# Designing a minibinder against MutT

How can a small helical protein grip an exposed stretch of β-sheet? On the target, bacterial MutT, the site combines a patch of leucine, isoleucine and valine with backbone groups available for hydrogen bonding and acidic side chains nearby. A binder must cover the nonpolar surface while compensating any polar groups it takes out of water.

Target sequence: MDLRVAAYAVIVDDEGRVLLAHWNEGRRAAWTLPGGGLEPGEDPADAARREVLEETGFHVELGDLLGIHSRVIPARQRITPGADAPLHTLRILYRARITGGRLRNEVGGSTDRAGWFPVAEIADLQHVQLVDIGLEMAGL

Starting binder sequence: MTEKEIAAKPSWTSEDVVRLGQAVIKSGDLKLVEEYMRGARERGEKQYEQIFKAVYESVKAQQQ

Folding the sequences together gives this model.
């Protein structure tokens, strides 16, 4: 079984806006939660903090673990060259709050910008299902 | 299938890990999540063990 573990953060400001990152590696660009796959030996909490910093420019403190989600990506939809098996992904979602840094777009990574969006506006964005899952887990 | 029955399976799927993890996040049962961490280790599933370790640390932090 091909398996990938990833960690994501749900970050909401005092105005009810959610921090998203613009993923631009797939067939179609889309907004997603900041986060990504674990590096070898990396704890999920560290991965979430690292990816938020890389993708958005913010340092965070993690709060509650909101939940865990699994998704299977069929082999034909994988972006990895030569992939011939489905990819099982395990996604850990954390609540998080900003402790420092400033909004910055990632350079040279899988995302190309970050932004704040009121929850009500997310339906109008090109976004992945992970955003909807994370908002539901967070009670939004 | 109950969480006890899932935990007793000879091998776990990613969906099993989600089911067990969500249950202990909800219950806050630290002893049970330790059992799931050991269960993942005994099955040779390092990535599942990392998941249950994250659950353990989060639940423990909330109970301080």
């Amino acid at each position: 079984m091909d398996l990938r573990v990833a960690a994501y953060a749900v970050i909401v400001d005092d105005e009810g806006r959610v921090l998203l990152a613009h993923w631009n590696e797939g067939r179609r660009a889309a907004w997603t939660l900041p986060g990504g796959g674990l590096e070898p030996g990396e704890d999920p909490a560290d991965a979430a903090r690292r990816e938020v910093l890389e993708e958005t420019g913010f340092h965070v403190e993690l709060g509650d673990l909101l939940g865990i989600h699994s998704r299977v990506i069929p082999a034909r939809q994988r972006i990895t060259p030569g992939a011939d098996a489905p990819l099982h992904t395990l996604r850990i979602l954390y609540r998080a709050r900003i402790t420092g840094g400033r909004l910055r777009n990632e350079v040279g990574g899988s995302t190309d910008r970050a932004g704040w969006f009121p929850v009500a506006e997310i339906a109008d964005l090109q976004h992945v299902q992970l955003v909807d899952i994370g908002l539901e887990m967070a009670g939004l | 299938m109950t969480e006890k029955e899932i935990a007793a399976k000879p091998s776990w799927t990613s969906e099993d890990v989600v089911r067990l993890g969500q249950a202990v996040i909800k219950s806050g049962d630290l002893k049970l999540v330790e059992e799931y961490m050991r269960g993942a280790r005994e099955r040779g599933e390092k990535q599942y063990e990392q998941i249950f370790k994250a659950v353990y640390e989060s639940v423990k932090a909330q109970q301080q």

All structures and binding effects here are computed estimates, with no experimental test behind them. Each trial mutates the current lead, the best binder so far, and is compared with it. Residues belong to the binder unless marked as the target's.

## Trial 1: S58L

Q: What does S58L, in helix 4, do to the starting design?

A: It is expected to hurt greatly. S58 rests against target L65 and hydrogen-bonds to its backbone, whereas the mutant cannot be placed reliably. Losing the hydroxyl or adding bulk could be responsible.

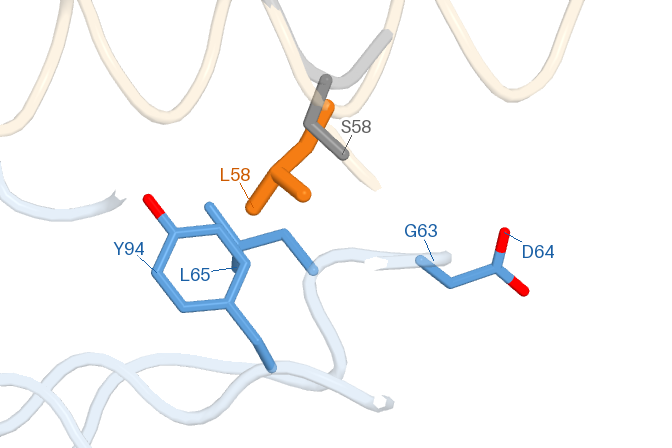
S58L overlaid on the earlier pose near target D64, L65 and Y94, with the old side chain gray, the new one orange and target residues blue. Here and below, any dashes link polar atoms that lie close in one sampled model; the text counts only contacts that most of the models share.

## Trial 2: S14V, Q47L, S58M

Q: How do the nonpolar replacements S14V, Q47L and S58M fare?

A: The calculation disfavors them. S14, in helix 2, originally touches target L90, Q47 meets target L3 and V5, and S58 bonds to the target backbone. No dependable complex emerges, and the mutations' effects cannot be separated.

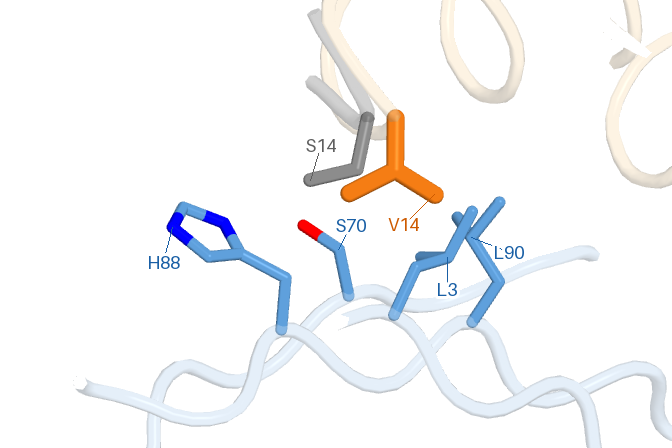
S14V overlaid on the earlier pose, beside target H88 and L90.

## Trial 3: S14H

Q: Does S14H change predicted binding?

A: It is predicted to be neutral. Histidine keeps serine's contact with target L90 and adds packing and a hydrogen bond to target H88. Extra contacts need not bring a net gain, and the mutation is not kept.

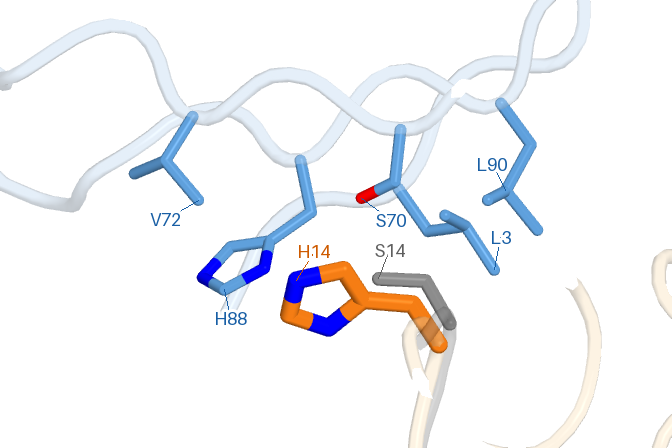
S14H with target S70, H88 and L90.

## Trial 4: E15S

Q: What follows when E15S removes a charge from helix 2?

A: The variant is predicted to bind more weakly. E15 only grazes target S70, V72 and H88, so its contacts do not explain why the serine variant lacks a settled binding mode.

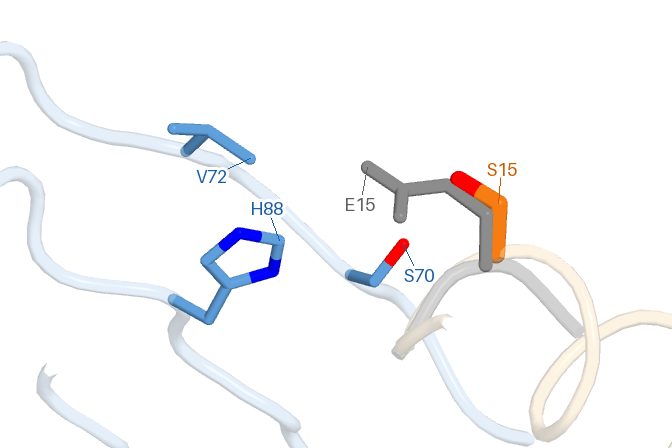
E15S near target S70, V72 and H88.

## Trial 5: A54M

Q: What is the effect of A54M in helix 4?

A: It is predicted to be deleterious. A54 sits against target P44, and with methionine the binder's placement becomes uncertain. There may be little room beyond alanine's methyl group.

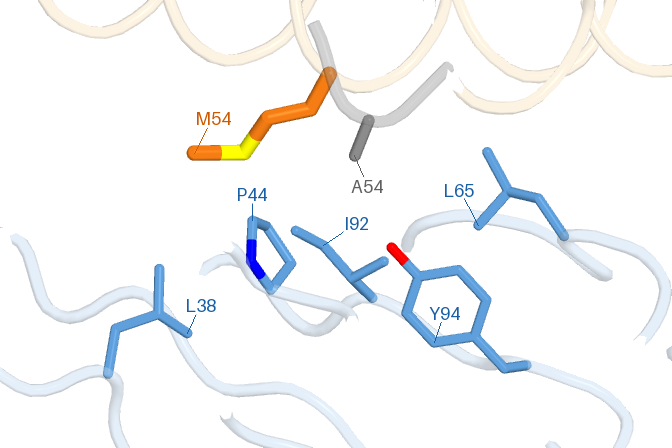
A54M among target P44, L65 and Y94.

## Trial 6: S14D

Q: How does S14D compare with the current lead?

A: Aspartate is expected to hurt. Serine's contact with target L90 gives way to a poorly defined complex, perhaps because shedding water from a carboxylate beside leucine is costly.

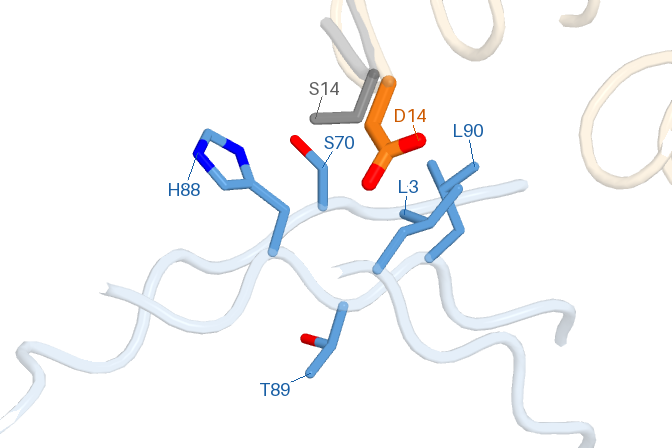
S14D superimposed on the earlier pose, near target L3, H88 and L90.

## Trial 7: V55F

Q: What happens when V55F puts a ring on helix 4?

A: Weaker binding is predicted. V55 only brushes target L65 and I68. The mutant has no trustworthy bound model, so crowding by the ring is only a possible explanation.

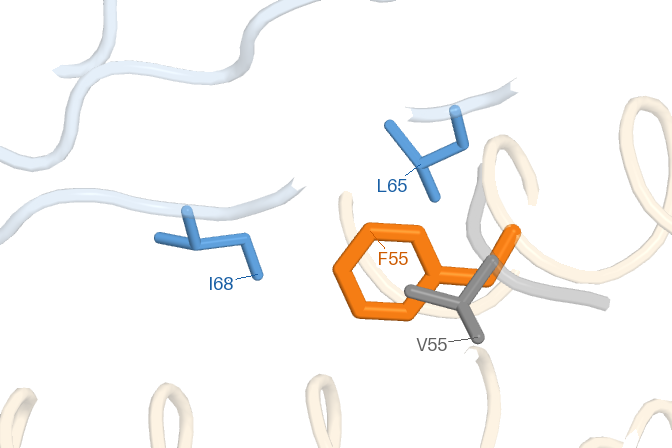
V55F beside target L65 and I68.

## Trial 8: S14Y

Q: How does the calculation treat S14Y?

A: It is disfavored. S14 lies against target L90, while tyrosine leaves the binding mode unresolved. Since histidine is tolerated, the difficulty may be tyrosine's greater length rather than aromaticity itself.

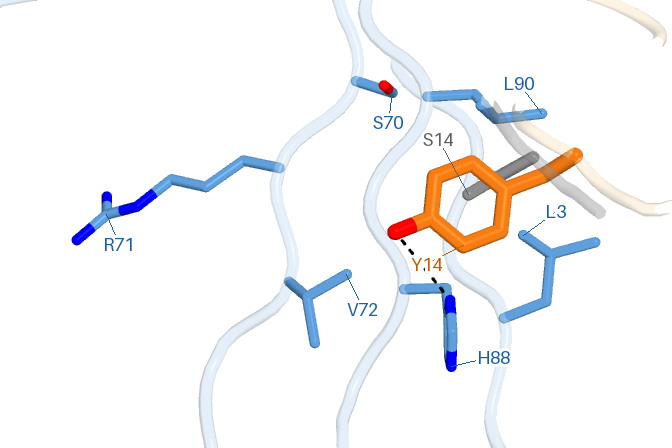
S14Y with target V72, H88 and L90.

## Trial 9: V18L, G21L, K53Y

Q: What do V18L, G21L and K53Y do together?

A: They are predicted to be deleterious. In the current lead, V18 covers target I68, H69 and S70, G21 skims target I68, and K53 forms a salt bridge with target D43. The variant docks unconvincingly, possibly through crowding along helix 2 or loss of the charge pair.

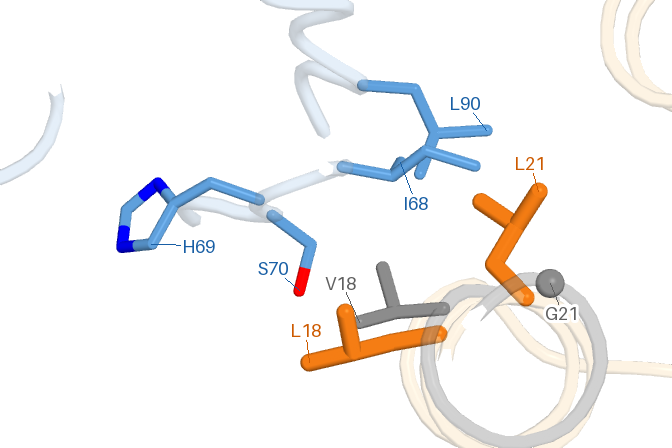
V18L and G21L overlaid on the earlier pose, near target I68, H69 and S70.

## Trial 10: Q47V

Q: Does Q47V, in helix 4, help or hurt?

A: It is expected to hurt. Glutamine lies along target L3 and V5, but valine yields no reliable arrangement. Although those neighbors are nonpolar, a short, β-branched side chain may have the wrong shape for them.

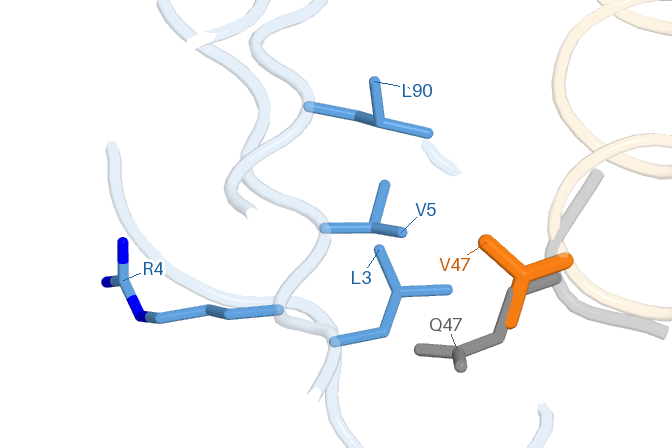
Q47V beside target L3 and V5.

## Trial 11: Q22W, I51F, A54Y

Q: How does the aromatic set Q22W, I51F and A54Y perform?

A: This variant is predicted to bind more weakly. Beforehand, Q22 hydrogen-bonds to the backbone of target I68, I51 contacts target L90 and I92, and A54 meets target P44. Afterward the complex is ill-defined. Excess bulk is plausible, though no single ring can be blamed.

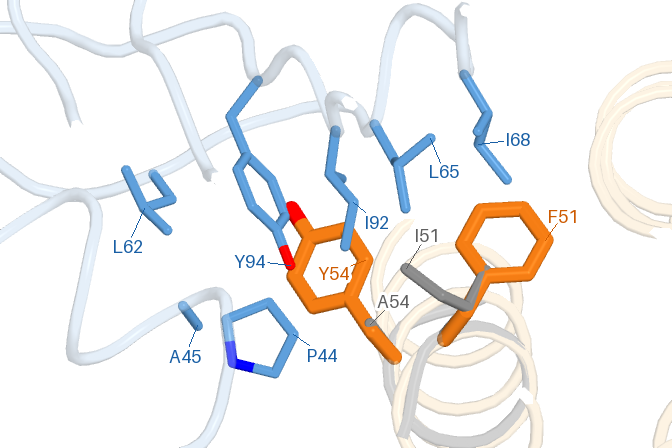
A54Y and I51F superimposed on the earlier pose, near target P44, I92 and Y94.

## Trial 12: V18L, Q22V, Q62H

Q: What comes of combining V18L, Q22V and Q62H?

A: The set is strongly disfavored by the calculation. It alters V18's packing site on target I68 to S70 and replaces the side chains that hydrogen-bond to target I68 and D64. No credible placement results. Valine cannot make Q22's bond, which may be part of the cost.

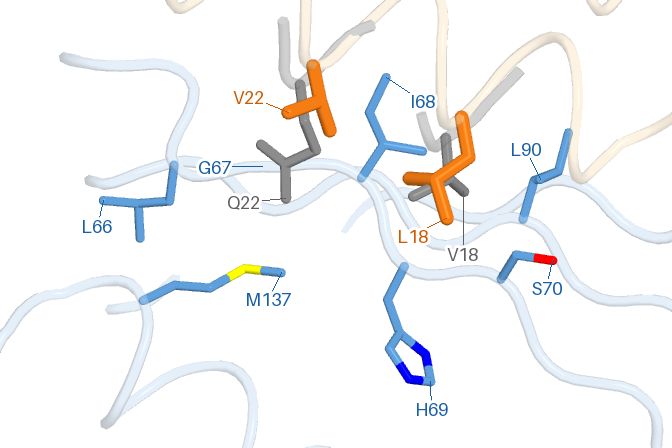
V18L and Q22V along target G67, I68, H69 and S70.

## Trial 13: S14P, Q50K, I51T

Q: What is predicted for S14P, Q50K and I51T?

A: The variant is predicted to bind much more tightly and becomes the current lead. P14 exchanges serine's contact with target L90 for target M1, L3 and H88. In helix 4, K50 trades glutamine's hydrogen bond to the backbone of target E42 for a salt bridge with target D43, also packing against that residue and target P44. T51 retains target L90 and I92 and adds target I68.

Elsewhere, E15 gains contact with target S70, while I25 loses target L65, Q47 loses target L3, and S58 loses its backbone bond. Proline's compact nonpolar ring, lysine's complementary charge and threonine's smaller size could each contribute, but none is tested alone.

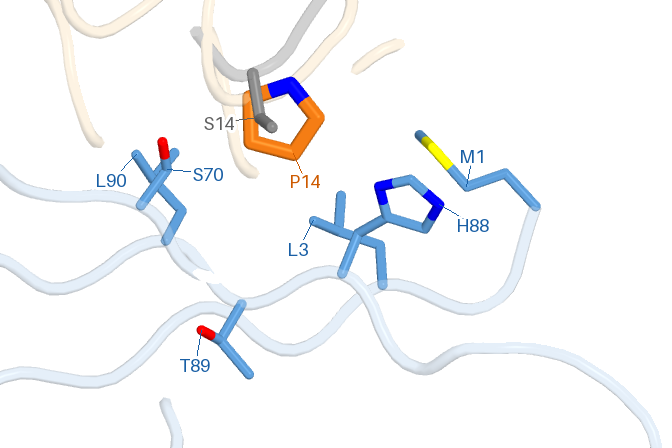
S14P with target M1, L3, H88 and L90.

## Trial 14: E15Y, V17I, A54F

Q: How does this lead respond to E15Y, V17I and A54F?

A: They are expected to hurt considerably. E15 touches target S70, V17 lightly meets target I68 and L90, and A54 abuts target P44; the variant's contacts cannot be assigned with confidence. Crowding at position 54 would agree with A54M, although the other mutations may matter.

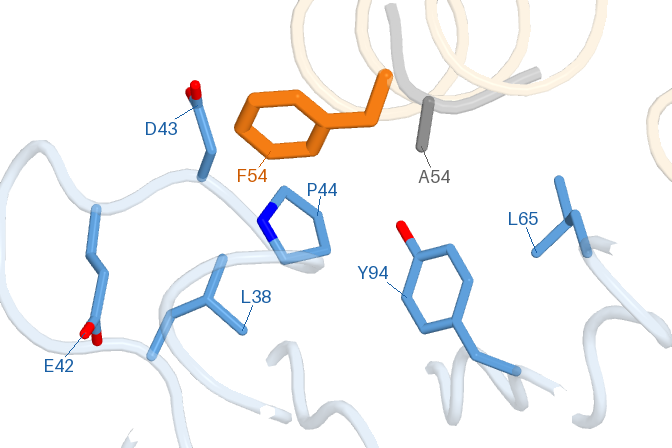
A54F near target D43, P44 and Y94.

## Trial 15: L32A

Q: What does L32A, in helix 3, do?

A: It is predicted to be highly beneficial and is carried forward. Neither leucine nor alanine here makes lasting contact with the target. Elsewhere, packing appears between Q22 and target I68, Q47 and target L3, and K50 and target E42. It disappears between E15 and target S70, and between K50 and target D43 and P44. The smaller residue may let the helices settle differently, but the contacts do not explain so large a gain.

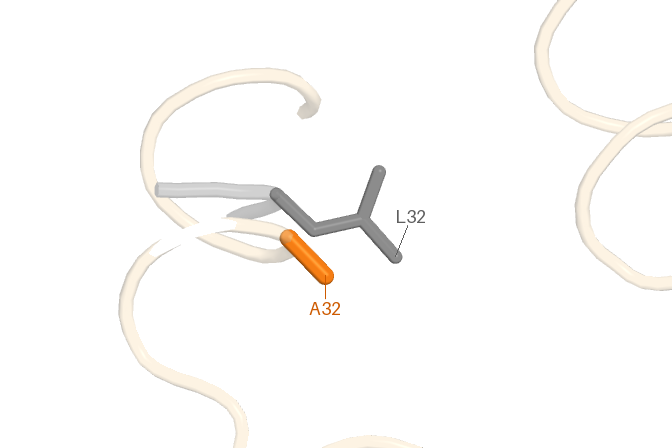
L32A, with no target residue close enough to draw.

## Trial 16: Q47I

Q: How does Q47I fare in this background?

A: Much weaker binding is predicted. Isoleucine keeps glutamine's contact with target V5 but exchanges target L3 for target L38. Together with Q47V, this suggests that the position suits glutamine's flexible reach or polar tip better than a β-branched hydrocarbon.

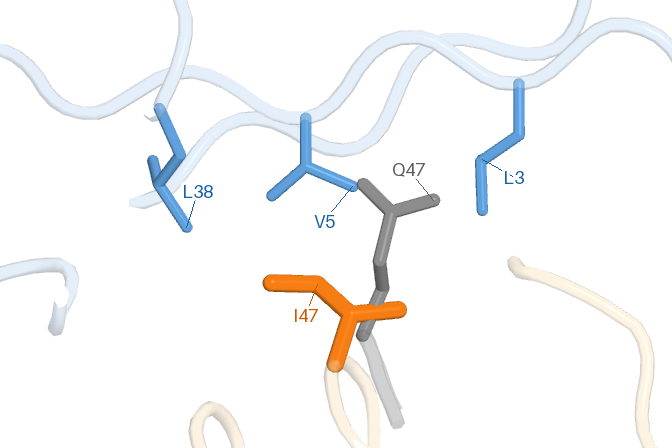
Q47I among target L3, V5 and L38.

## Trial 17: Q22N

Q: What happens when Q22N shortens an amide side chain in helix 2?

A: The mutation is expected to help and joins the current lead. Like glutamine, asparagine packs against target I68 and hydrogen-bonds to its backbone, and V55 now rests on that residue too. The shorter side chain may draw the binder closer or lose less freedom on binding.

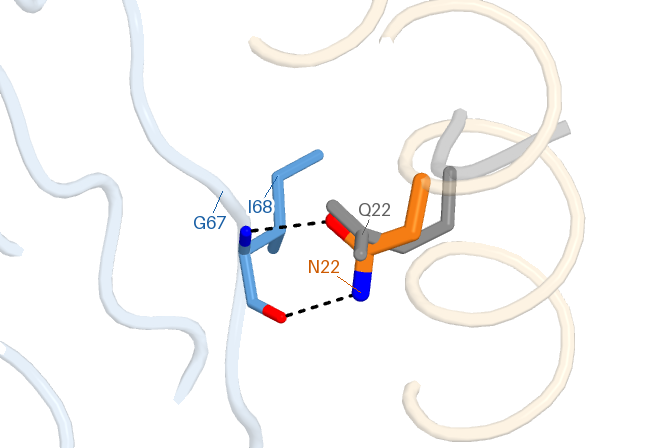
Q22N beside target G67 and I68.

## Trial 18: P14S, N22Q, K50Q

Q: What if P14S, N22Q and K50Q restore the starting residues?

A: The calculation strongly disfavors this. S14 keeps target L90 and hydrogen-bonds to target S70, but loses target M1 and H88. Q22 retains the backbone bond to target I68 without the packing. Q50 gives up the salt bridge for contacts with target L38, P44 and the E42 backbone.

Q47 gains a backbone bond to target V5, while I25, V55 and Q62 lose packing. The new hydrogen bonds apparently do not cover the losses. Trial 17 suggests that N22Q contributes, but the shares of the others are unknown.

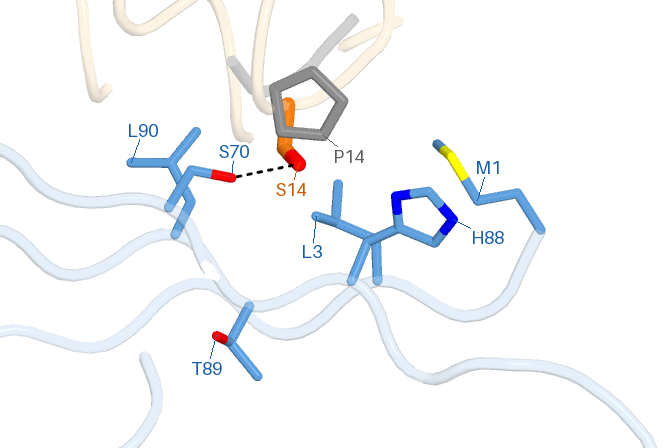
P14S with target M1, S70, H88 and L90.

## Trial 19: P14T, K50R, A54Q

Q: What is the combined effect of P14T, K50R and A54Q?

A: It is predicted to be highly deleterious. T14 holds target H88 and L90 but loses target M1. R50 touches target G41 instead of pairing with target D43, so conserving a charge need not conserve a salt bridge. Q54 keeps target P44 and adds a hydrogen bond to target Y94. Meanwhile, V55 shifts from target I68 to L65, and S58 loses the backbone bond that the current lead has regained. Any of these changes could contribute.

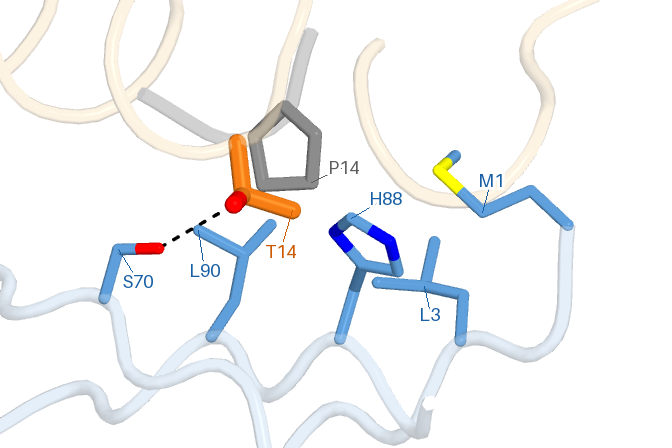
P14T near target M1, H88 and L90.

## What this target wants from a binder

The best design comes from trial 17 and carries S14P, Q22N, L32A, Q50K and I51T. It is predicted to bind much more tightly than the start, with a well-defined modeled interface.

Final sequence: MTEKEIAAKPSWTPEDVVRLGNAVIKSGDLKAVEEYMRGARERGEKQYEKTFKAVYESVKAQQQ

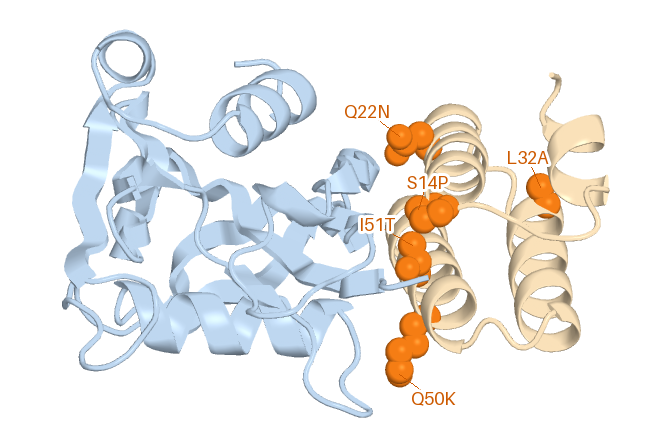
The final complex, with the target pale blue, the binder pale orange and side chains that differ from the start as orange spheres.

The predictions favor mostly compact side chains over the target's nonpolar surface. On helix 2, P14 meets target M1, H88 and L90, V18 covers target I68 to S70, and I25 lies along target L65 to G67. On helix 4, T51 and V55 converge on target I68, A54 fits against target P44, and the longer Q47 and Y48 reach target L3.

Polar partners complete the favored interface: a short amide at 22 for the backbone of target I68, serine at 58 for the backbone of target L65, lysine at 50 for target D43, and glutamine at 62 for target D64. Away from the interface, alanine is favored over leucine at 32.

The calculations advise against added bulk at 54, 55 and 58, β-branched hydrocarbons at 47, and aspartate or tyrosine at 14. Support for P14, K50 and T51 comes only from combined mutations, so their individual value remains uncertain.